# Reshaping a nanobody against a Spirosoma YrhB domain

The surface that concerns us lies near the C-terminal end of a YrhB domain-containing protein from Spirosoma, where a strand runs into a proline-flanked loop and then a tyrosine-bearing helix. Our binder, a nanobody, was modelled across that stretch. Every structure and binding outcome here was computed, and none was measured.

The target: MKTAVLYAFLIITCQSVKKHPTSKMTQQEARTIALEYMKTLDLDKPGEHFVIIDSKIIEKSYAWVFPITTEMHNKTGDIKYAVPGVGPIIVDRQHRTAHIAPTSVPIETYLKYYEDQLKKP

The starting nanobody: QVQLQESGGGLVQPGGSLRLSCAASGSITGIPQTGWYRQPPGKQREWVATIFPRGYPAYADSVKGRFAISRDNAKNTVYLQMNDLKPEDTAVYYCNAEWGLDPSWGQGTQVTVSS

Predicted starting complex, target first:
């Protein structure tokens, strides 16, 4: 019996329940959160639809990492379709929240910083 | 819109020191993540150092122990103190600042380490 503790946080007026995050968040659960978060960023412009780069997804014990780029860049590899300044989406496995990582620091350096911030009392 | 201006580059002998400055101006809100990249002659731009908003620094392995990044929030300026400089440190140094999406970049300042 697991569950549902984080889902209860999303119910404003309903009393609901239960208990997680005892199980490991799956890639698909995290992907759904990342895609919903991407919509809030309003990144898409005519000709610049953003997608997750499936081959570069990273799993950490504390987060899932979803690199993103334009659909045309993902399909063709042609850098003229790349949009600078758009970092990967980080999905926090404990808090079930998402944010975008900065692009001006290597991703592994940022992830170490992020993990260290989670451990602060 | 934020503009960044580097200064402090120059010619220095191996083993010498330089301090680079990156001054921010324009519509500044909050404390950004700020850092330095460098582009050696004929090579791609490479990361050097970053200072996160709460003052946590991070460095590339090639500069640890020799370079120190710091920030003066009152002056909206980030510094890179470069000690024990080596010919391999020769590059154009660019600062950047990032409040969210889309970092701002400076125009670069040349550092040349040569006898």
């Amino acid at each position: 019996m697991k569950t549902a503790v984080l889902y209860a946080f999303l119910i404003i007026t309903c009393q609901s329940v239960k208990k997680h995050p005892t199980s490991k968040m799956t890639q698909q659960e995290a992907r759904t959160i990342a895609l919903e978060y991407m919509k809030t960023l309003d990144l898409d412009k005519p000709g610049e639809h953003f997608v997750i780069i499936d081959s570069k997804i990273i799993e950490k014990s504390y987060a899932w990492v979803f690199p993103i780029t334009t659909e045309m860049h993902n399909k063709t590899g042609d850098i003229k379709y790349a949009v600078p300044g758009v970092g990967p989406i980080i999905v926090d496995r404990q808090h079930r929240t998402a944010h975008i990582a900065p692009t001006s620091v290597p991703i592994e350096t940022y992830l170490k910083y992020y993990e260290d911030q989670l451990k602060k009392p | 819109q934020v503009q960044l201006q580097e200064s402090g580059g120059g010619l220095v002998q191996p083993g010498g020191s330089l301090r680079l400055s990156c001054a921010a101006s324009g519509s500044i809100t909050g404390i950004p993540q700020t850092g330095w990249y460098r582009q050696p002659p004929g090579k791609q731009r490479e990361w050097v150092a970053t200072i996160f908003p709460r003052g946590y620094p991070a460095y590339a392995d090639s500069v640890k122990g020799r370079f120190a990044i710091s920030r003066d929030n009152a002056k909206n300026t980030v510094y890179l103190q470069m000690n024990d400089l080596k010919p391999e440190d020769t590059a154009v140094y660019y600062c950047n600042a990032e409040w969210g999406l889309d970092p701002s970049w400076g125009q670069g300042t040349q550092v040349t380490v040569s006898s």

Numbering runs sequentially along each chain, with no antibody scheme. Changes were always in the binder, and each candidate was compared with the baseline, the best design up to that point.

## T50H

We began in CDR2, where binder T50 rested against target V105. Replacing it with histidine was classified as strongly affinity-reducing in the prediction. The candidate found no reliable docking position, so we had no new contacts to inspect. A bulky imidazole ring may simply not have fitted where a small threonine met the loop.

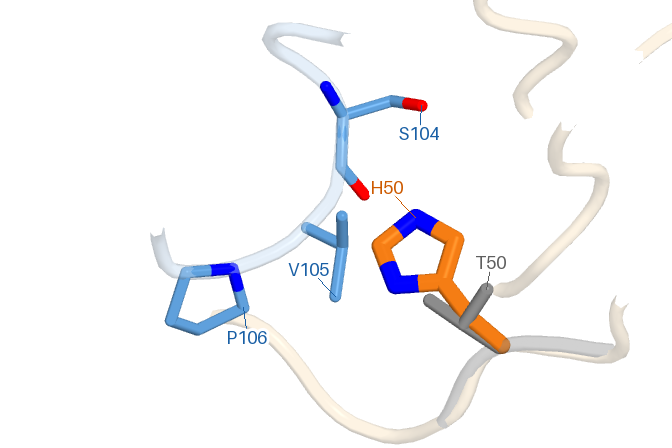
T50H laid onto the earlier pose near target S104, V105 and P106, with the old side chain gray, the new one orange and target residues blue. In every panel, a dashed line is a polar contact in that particular model; the text follows the consensus of the predictions, so the two can differ.

## F52L and Y56V

Binder F52 lay against target V105, Y110 and Y113, while binder Y56 leaned on Y113 and hydrogen-bonded to D116. With leucine and valine in their places, the target was predicted to be held far more weakly. No dependable pose emerged. Removing both rings probably stripped much of the cover from the helix, although we could not divide the blame.

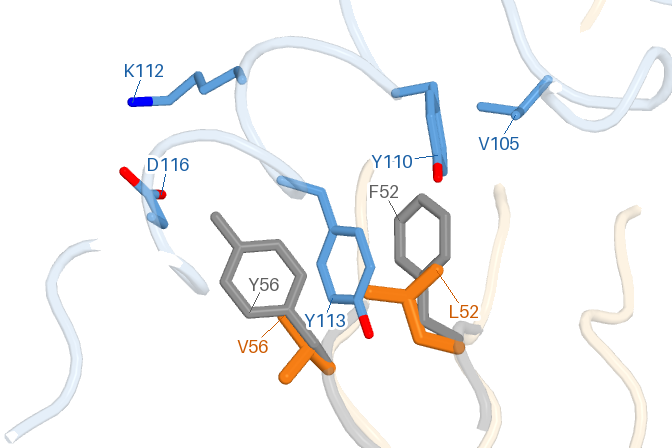
F52L and Y56V laid onto the earlier pose, near target V105, Y110, Y113 and D116.

## E98K

In CDR3, binder E98 touched target P102 and hydrogen-bonded to both the backbones and side chains of target T103 and S104. What lysine did here, basically, was cut predicted binding sharply. The complex could not be placed with confidence. A carboxylate accepts hydrogen bonds from backbone amides and hydroxyls, whereas lysine's amine only donates, so it likely could not serve this loop.

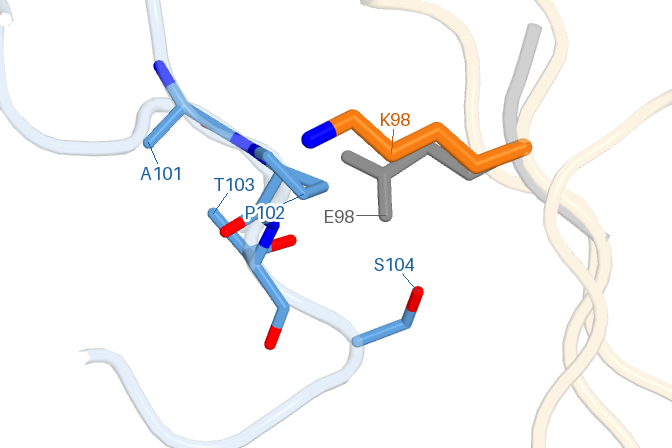
E98K laid onto the earlier pose beside target P102, T103 and S104.

## Y56I

This candidate changed only binder Y56, the partner of target Y113 and D116. Under the isoleucine variant, the modelled interaction was heavily disfavoured, and the pose was again uncertain. Isoleucine kept a hydrophobic character but offered neither a flat ring for Y113 nor a hydroxyl for D116, and either loss could have mattered.

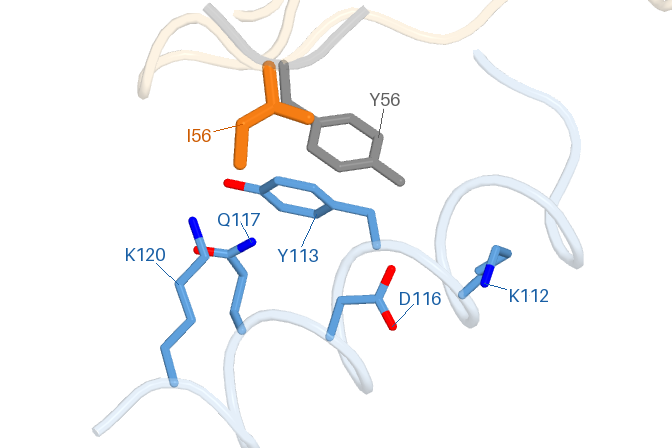
Y56I, with target Y113, D116 and their neighbours.

## N96L

Binder N96, at the base of CDR3, hydrogen-bonded to target S104. Set against the baseline, leucine there underperformed in predicted binding. It packed against S104, and binder Y37 and T50 gained hydrogen bonds to the loop's backbone, but binder D102 lost its backbone bond to target G85. A larger, nonpolar group seemed to reseat the loop at a net cost.

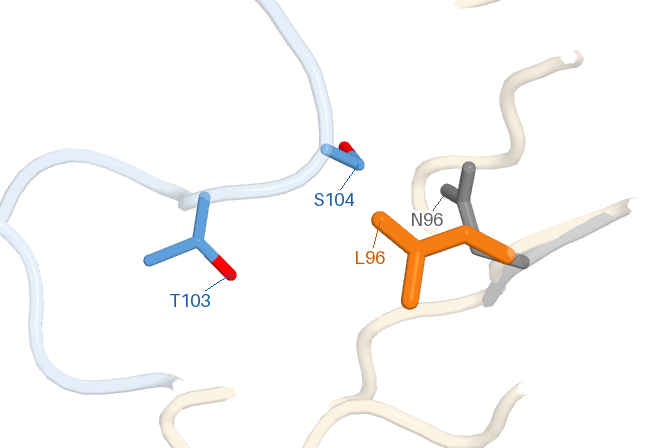
N96L near target T103 and S104, with the old binder laid onto the new pose.

## L101R

Further along CDR3, binder L101 sat against I100 in the target's strand. The arginine mutant was classed as affinity-reducing in the calculation. It gave no trustworthy pose. Trading a hydrophobic contact for a charge might have been costly in this design, but we had no contacts to confirm that.

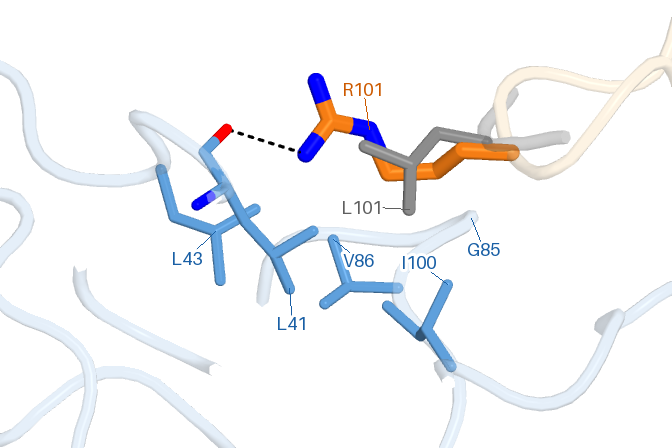
L101R, with target L41, L43, G85 and I100.

## Q33V

In CDR1, binder Q33 lay against target P102 and hydrogen-bonded to S104. Should valine be adopted, the prediction ran, the target would be held more tightly. V33 only grazed S104, but binder Y37, in the framework, gained a hydrogen bond to that serine's backbone. The shorter side chain perhaps let the loop settle against the framework. Q33V entered the baseline.

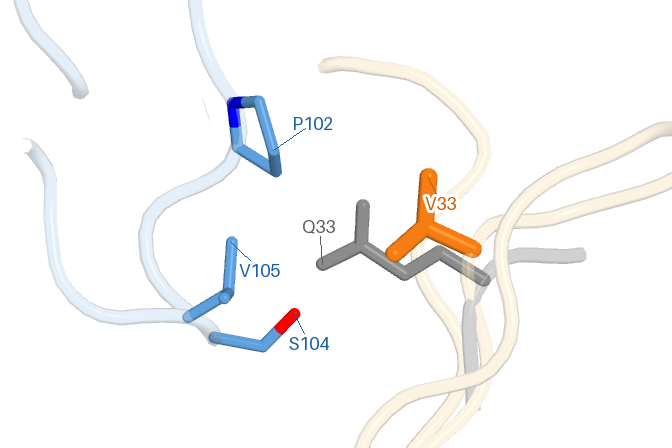
Q33V beside target P102, S104 and V105.

## R54Y

Binder R54, in CDR2, made only glancing contact with target Q117 and K120. Changing it to tyrosine left predicted binding essentially as it was. Y54 found no lasting partner, so we had apparently swapped one marginal residue for another. The baseline kept its arginine.

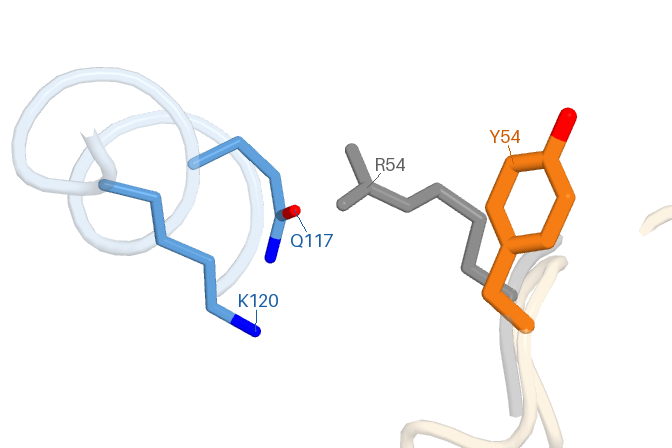
R54Y near target Q117 and K120.

## P53I and Y56M

Binder P53 just brushed target Y113, while Y56 packed against Y113 and D116 and hydrogen-bonded to the latter. With isoleucine and methionine respectively, the computed interaction was disfavoured.

I53 still only brushed Y113, and M56 kept that tyrosine but lost D116. Elsewhere, binder V33 reached target P102 and binder R54 bonded to Q117, while binder F52 left V105. Losing D116 was a plausible cause, but replacing the rigid proline could also have contributed.

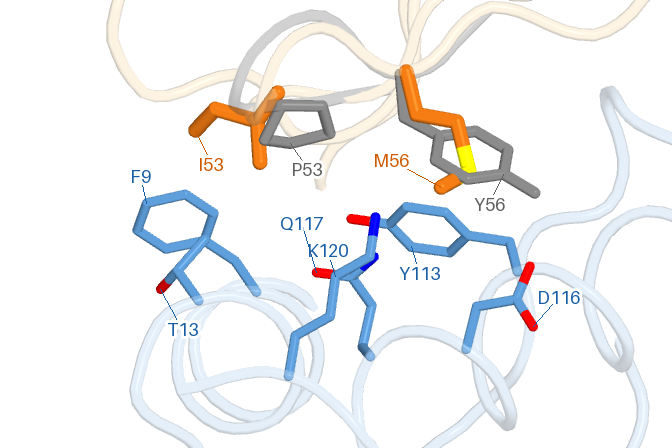
P53I and Y56M near target Y113, D116 and Q117, with the old binder laid onto the new pose.

## R54D

We returned to binder R54 and its faint contact with target Q117 and K120, now substituting aspartate. This candidate outperformed the baseline in predicted binding. D54 formed a salt bridge with K120, and both packed against and hydrogen-bonded to target Y113. Since uncharged tyrosine had gained nothing, the benefit probably came from supplying a complementary charge and an acceptor, beyond merely removing a positive charge. R54D was carried forward.

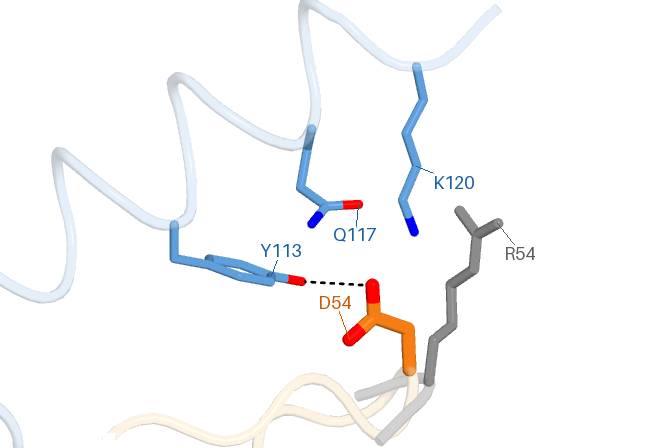
R54D with target Y113, Q117 and K120.

## N96S

By now, binder N96 had only a light touch on target S104. The serine mutant was classified as affinity-neutral in the model. S96 touched S104 just as lightly and was not retained. Taken with the leucine result, this suggested that a small polar residue was sufficient here.

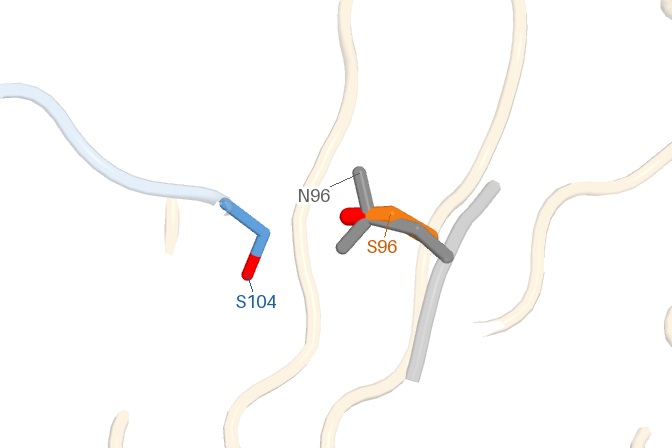
N96S beside target S104.

## T50S and F52L

Binder T50 rested on target V105, and F52 spanned V105, Y110 and Y113. Were serine and leucine adopted together, the target was expected to be held much more weakly.

S50 kept V105 and bonded to the backbone of target S104, but L52 retained only Y113. Binder V33 and Y37 gained loop contacts, yet binder W47 lost target T109, D54 lost its salt bridge, and Y56 lost its bond to D116. The grip on the helix appeared to loosen broadly, though this pair alone could not show which change was responsible.

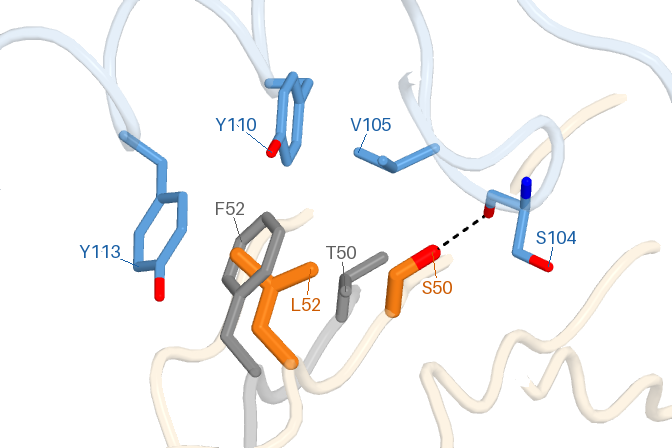
T50S and F52L with target S104, V105, Y110 and Y113.

## P57L and P103L

Two binder prolines became leucines: P57 in CDR2, which had no consistent target contact, and P103 in CDR3, which lay against target S104. What the pair did was boost predicted binding.

L57 still had no regular partner, L103 only skimmed target T103 and S104, and binder D102 lost its backbone bond to target G85. These contacts did not explain the gain, and neither change could be credited alone. Both joined the baseline.

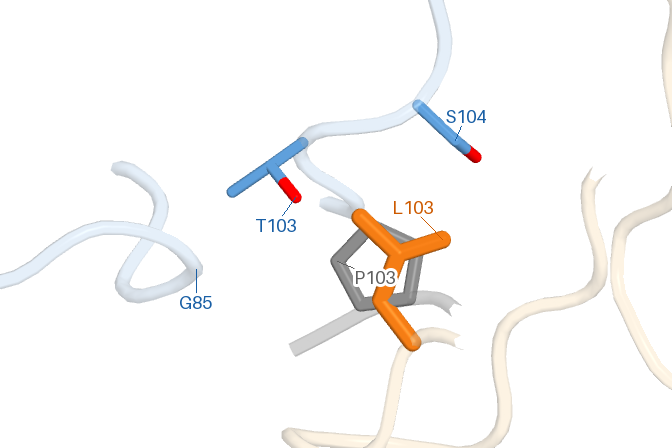
The P103L change near target G85, T103 and S104.

## D54Y and L103F

Binder D54 engaged target Y113 and K120, while binder L103 skimmed the loop at T103 and S104. With tyrosine and phenylalanine in their places, the predicted interaction was strongly disfavoured. The pose shifted, Y54 made no sustained contact, and F103 lay against target P84 and G85. Losing the aspartate's interactions probably hurt, and the new phenyl ring may also have drawn CDR3 out of position.

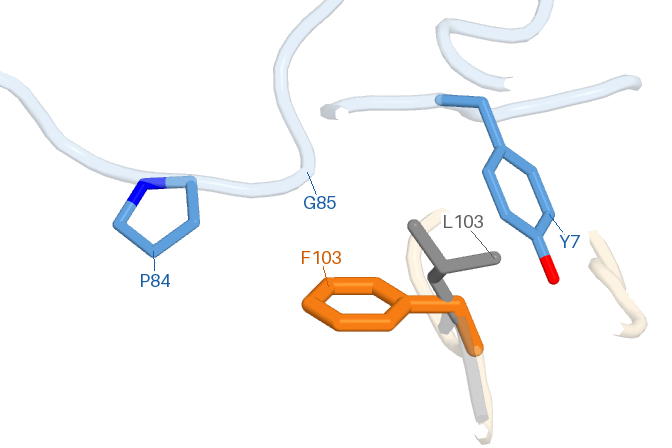
The L103F change near target P84 and G85, with the old binder laid onto the new pose.

## F52Y

Here we added a hydroxyl to binder F52, the ring against target V105, Y110 and Y113. The tyrosine candidate matched the baseline in computed binding. It kept the same partners, suggesting that the ring did the work and the hydroxyl was merely accommodated. Phenylalanine stayed.

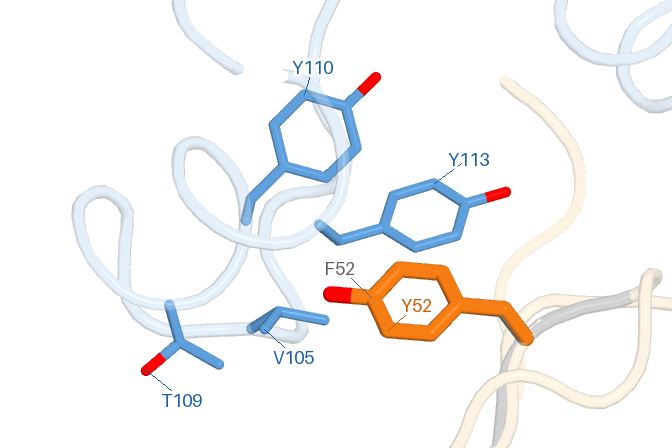
F52Y near target V105, Y110 and Y113, with the old binder laid onto the new pose.

## E98L

Binder E98 still packed against target P102 and S104 and hydrogen-bonded to target T103 and S104. The leucine mutant was predicted to be affinity-reducing. L98 kept only P102, and although binder L103 now packed on S104, the hydrogen bonds from position 98 were gone. Leucine and lysine both lacked an acceptor, which pointed to the carboxylate as the important feature.

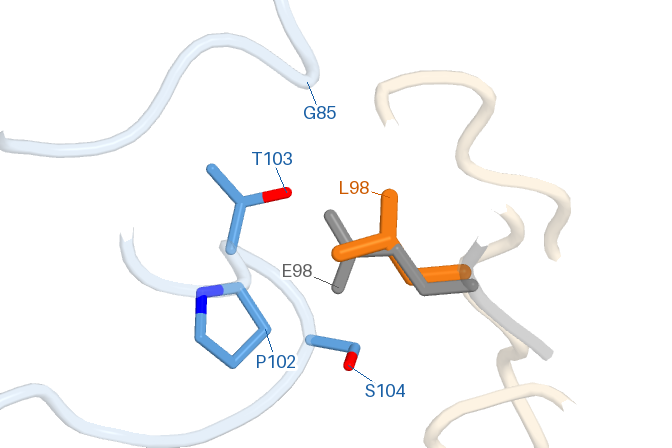
E98L beside target P102, T103 and S104.

## F52W

Next, tryptophan replaced binder F52 against target V105, Y110 and Y113. With this change adopted, the target was expected to be held more weakly. W52 touched the same residues, so the contacts alone did not account for the drop. Its fused rings may have fitted less comfortably in a space that accepted phenylalanine and tyrosine.

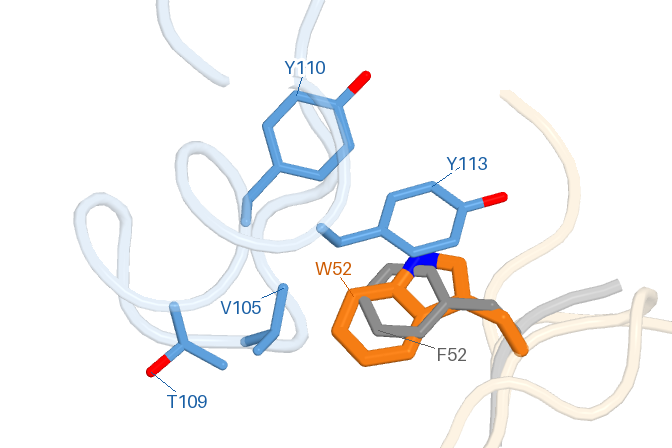
F52W with target V105, T109, Y110 and Y113.

## L101R on the updated baseline

Binder L101 still sat against target I100, and arginine was tried again. This time it left predicted binding about where it was. R101 made loose contact with target L41, L43, G85 and I100. Perhaps the changes accumulated since the earlier attempt had made the interface less dependent on this leucine. We kept L101.

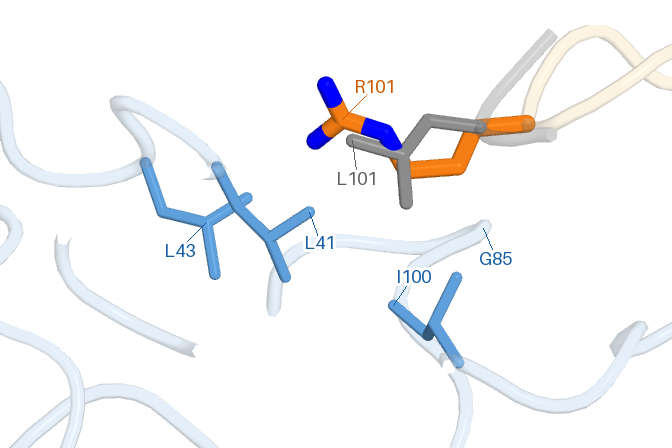
L101R among target L41, L43, G85 and I100.

## T50S

In this baseline, binder T50 only grazed target S104 and V105. Under the serine variant, the modelled interaction was essentially unaffected. S50 grazed the same residues, so threonine's methyl seemed dispensable, though the baseline retained it. That made F52L the likelier cause of the earlier paired loss, with the caveat that the baseline had since changed.

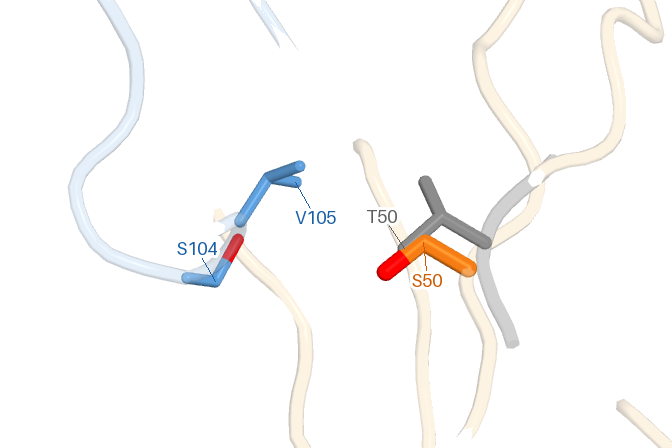
T50S beside target S104 and V105.

## What the target wanted

The best design carried Q33V, R54D, P57L and P103L. It was predicted to bind far better than the start, with a confidently modelled interface.

Its sequence: QVQLQESGGGLVQPGGSLRLSCAASGSITGIPVTGWYRQPPGKQREWVATIFPDGYLAYADSVKGRFAISRDNAKNTVYLQMNDLKPEDTAVYYCNAEWGLDLSWGQGTQVTVSS

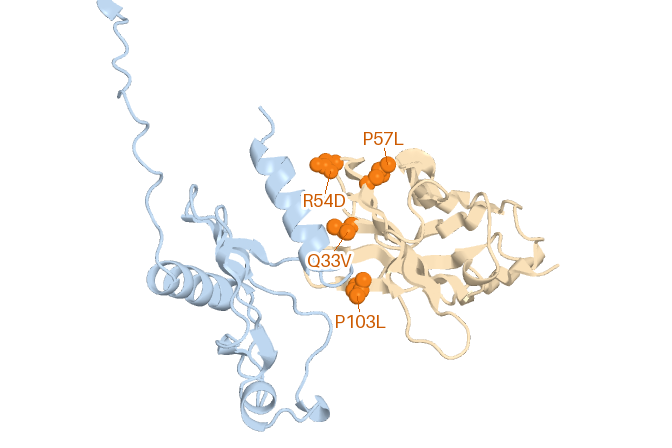
The whole final complex, with the target pale blue, the binder pale orange and side chains that differ from the start as orange spheres.

At the target's loop, the predictions favoured a glutamate at binder position 98, bonding to T103 and S104. Binder Y37 held the backbone of S104, and W47 covered target V105, P106 and T109, though neither was varied. Around them, compact side chains were preferred: valine at 33, threonine or serine at 50, and asparagine or serine at 96.

Along the helix, the predictions favoured phenylalanine or tyrosine at binder position 52 against target Y110 and Y113, aspartate at 54 for Y113 and K120, and tyrosine at 56 for Y113 and D116. At the strand, binder L101 covered target I100, but its importance depended on the rest of the design. The leucines at binder positions 57 and 103 were supported only as a pair.

The predictions argued against histidine at binder position 50, leucine at 96, tryptophan and probably leucine at 52, aliphatic replacements at 56, and giving up the acid at 54 or 98.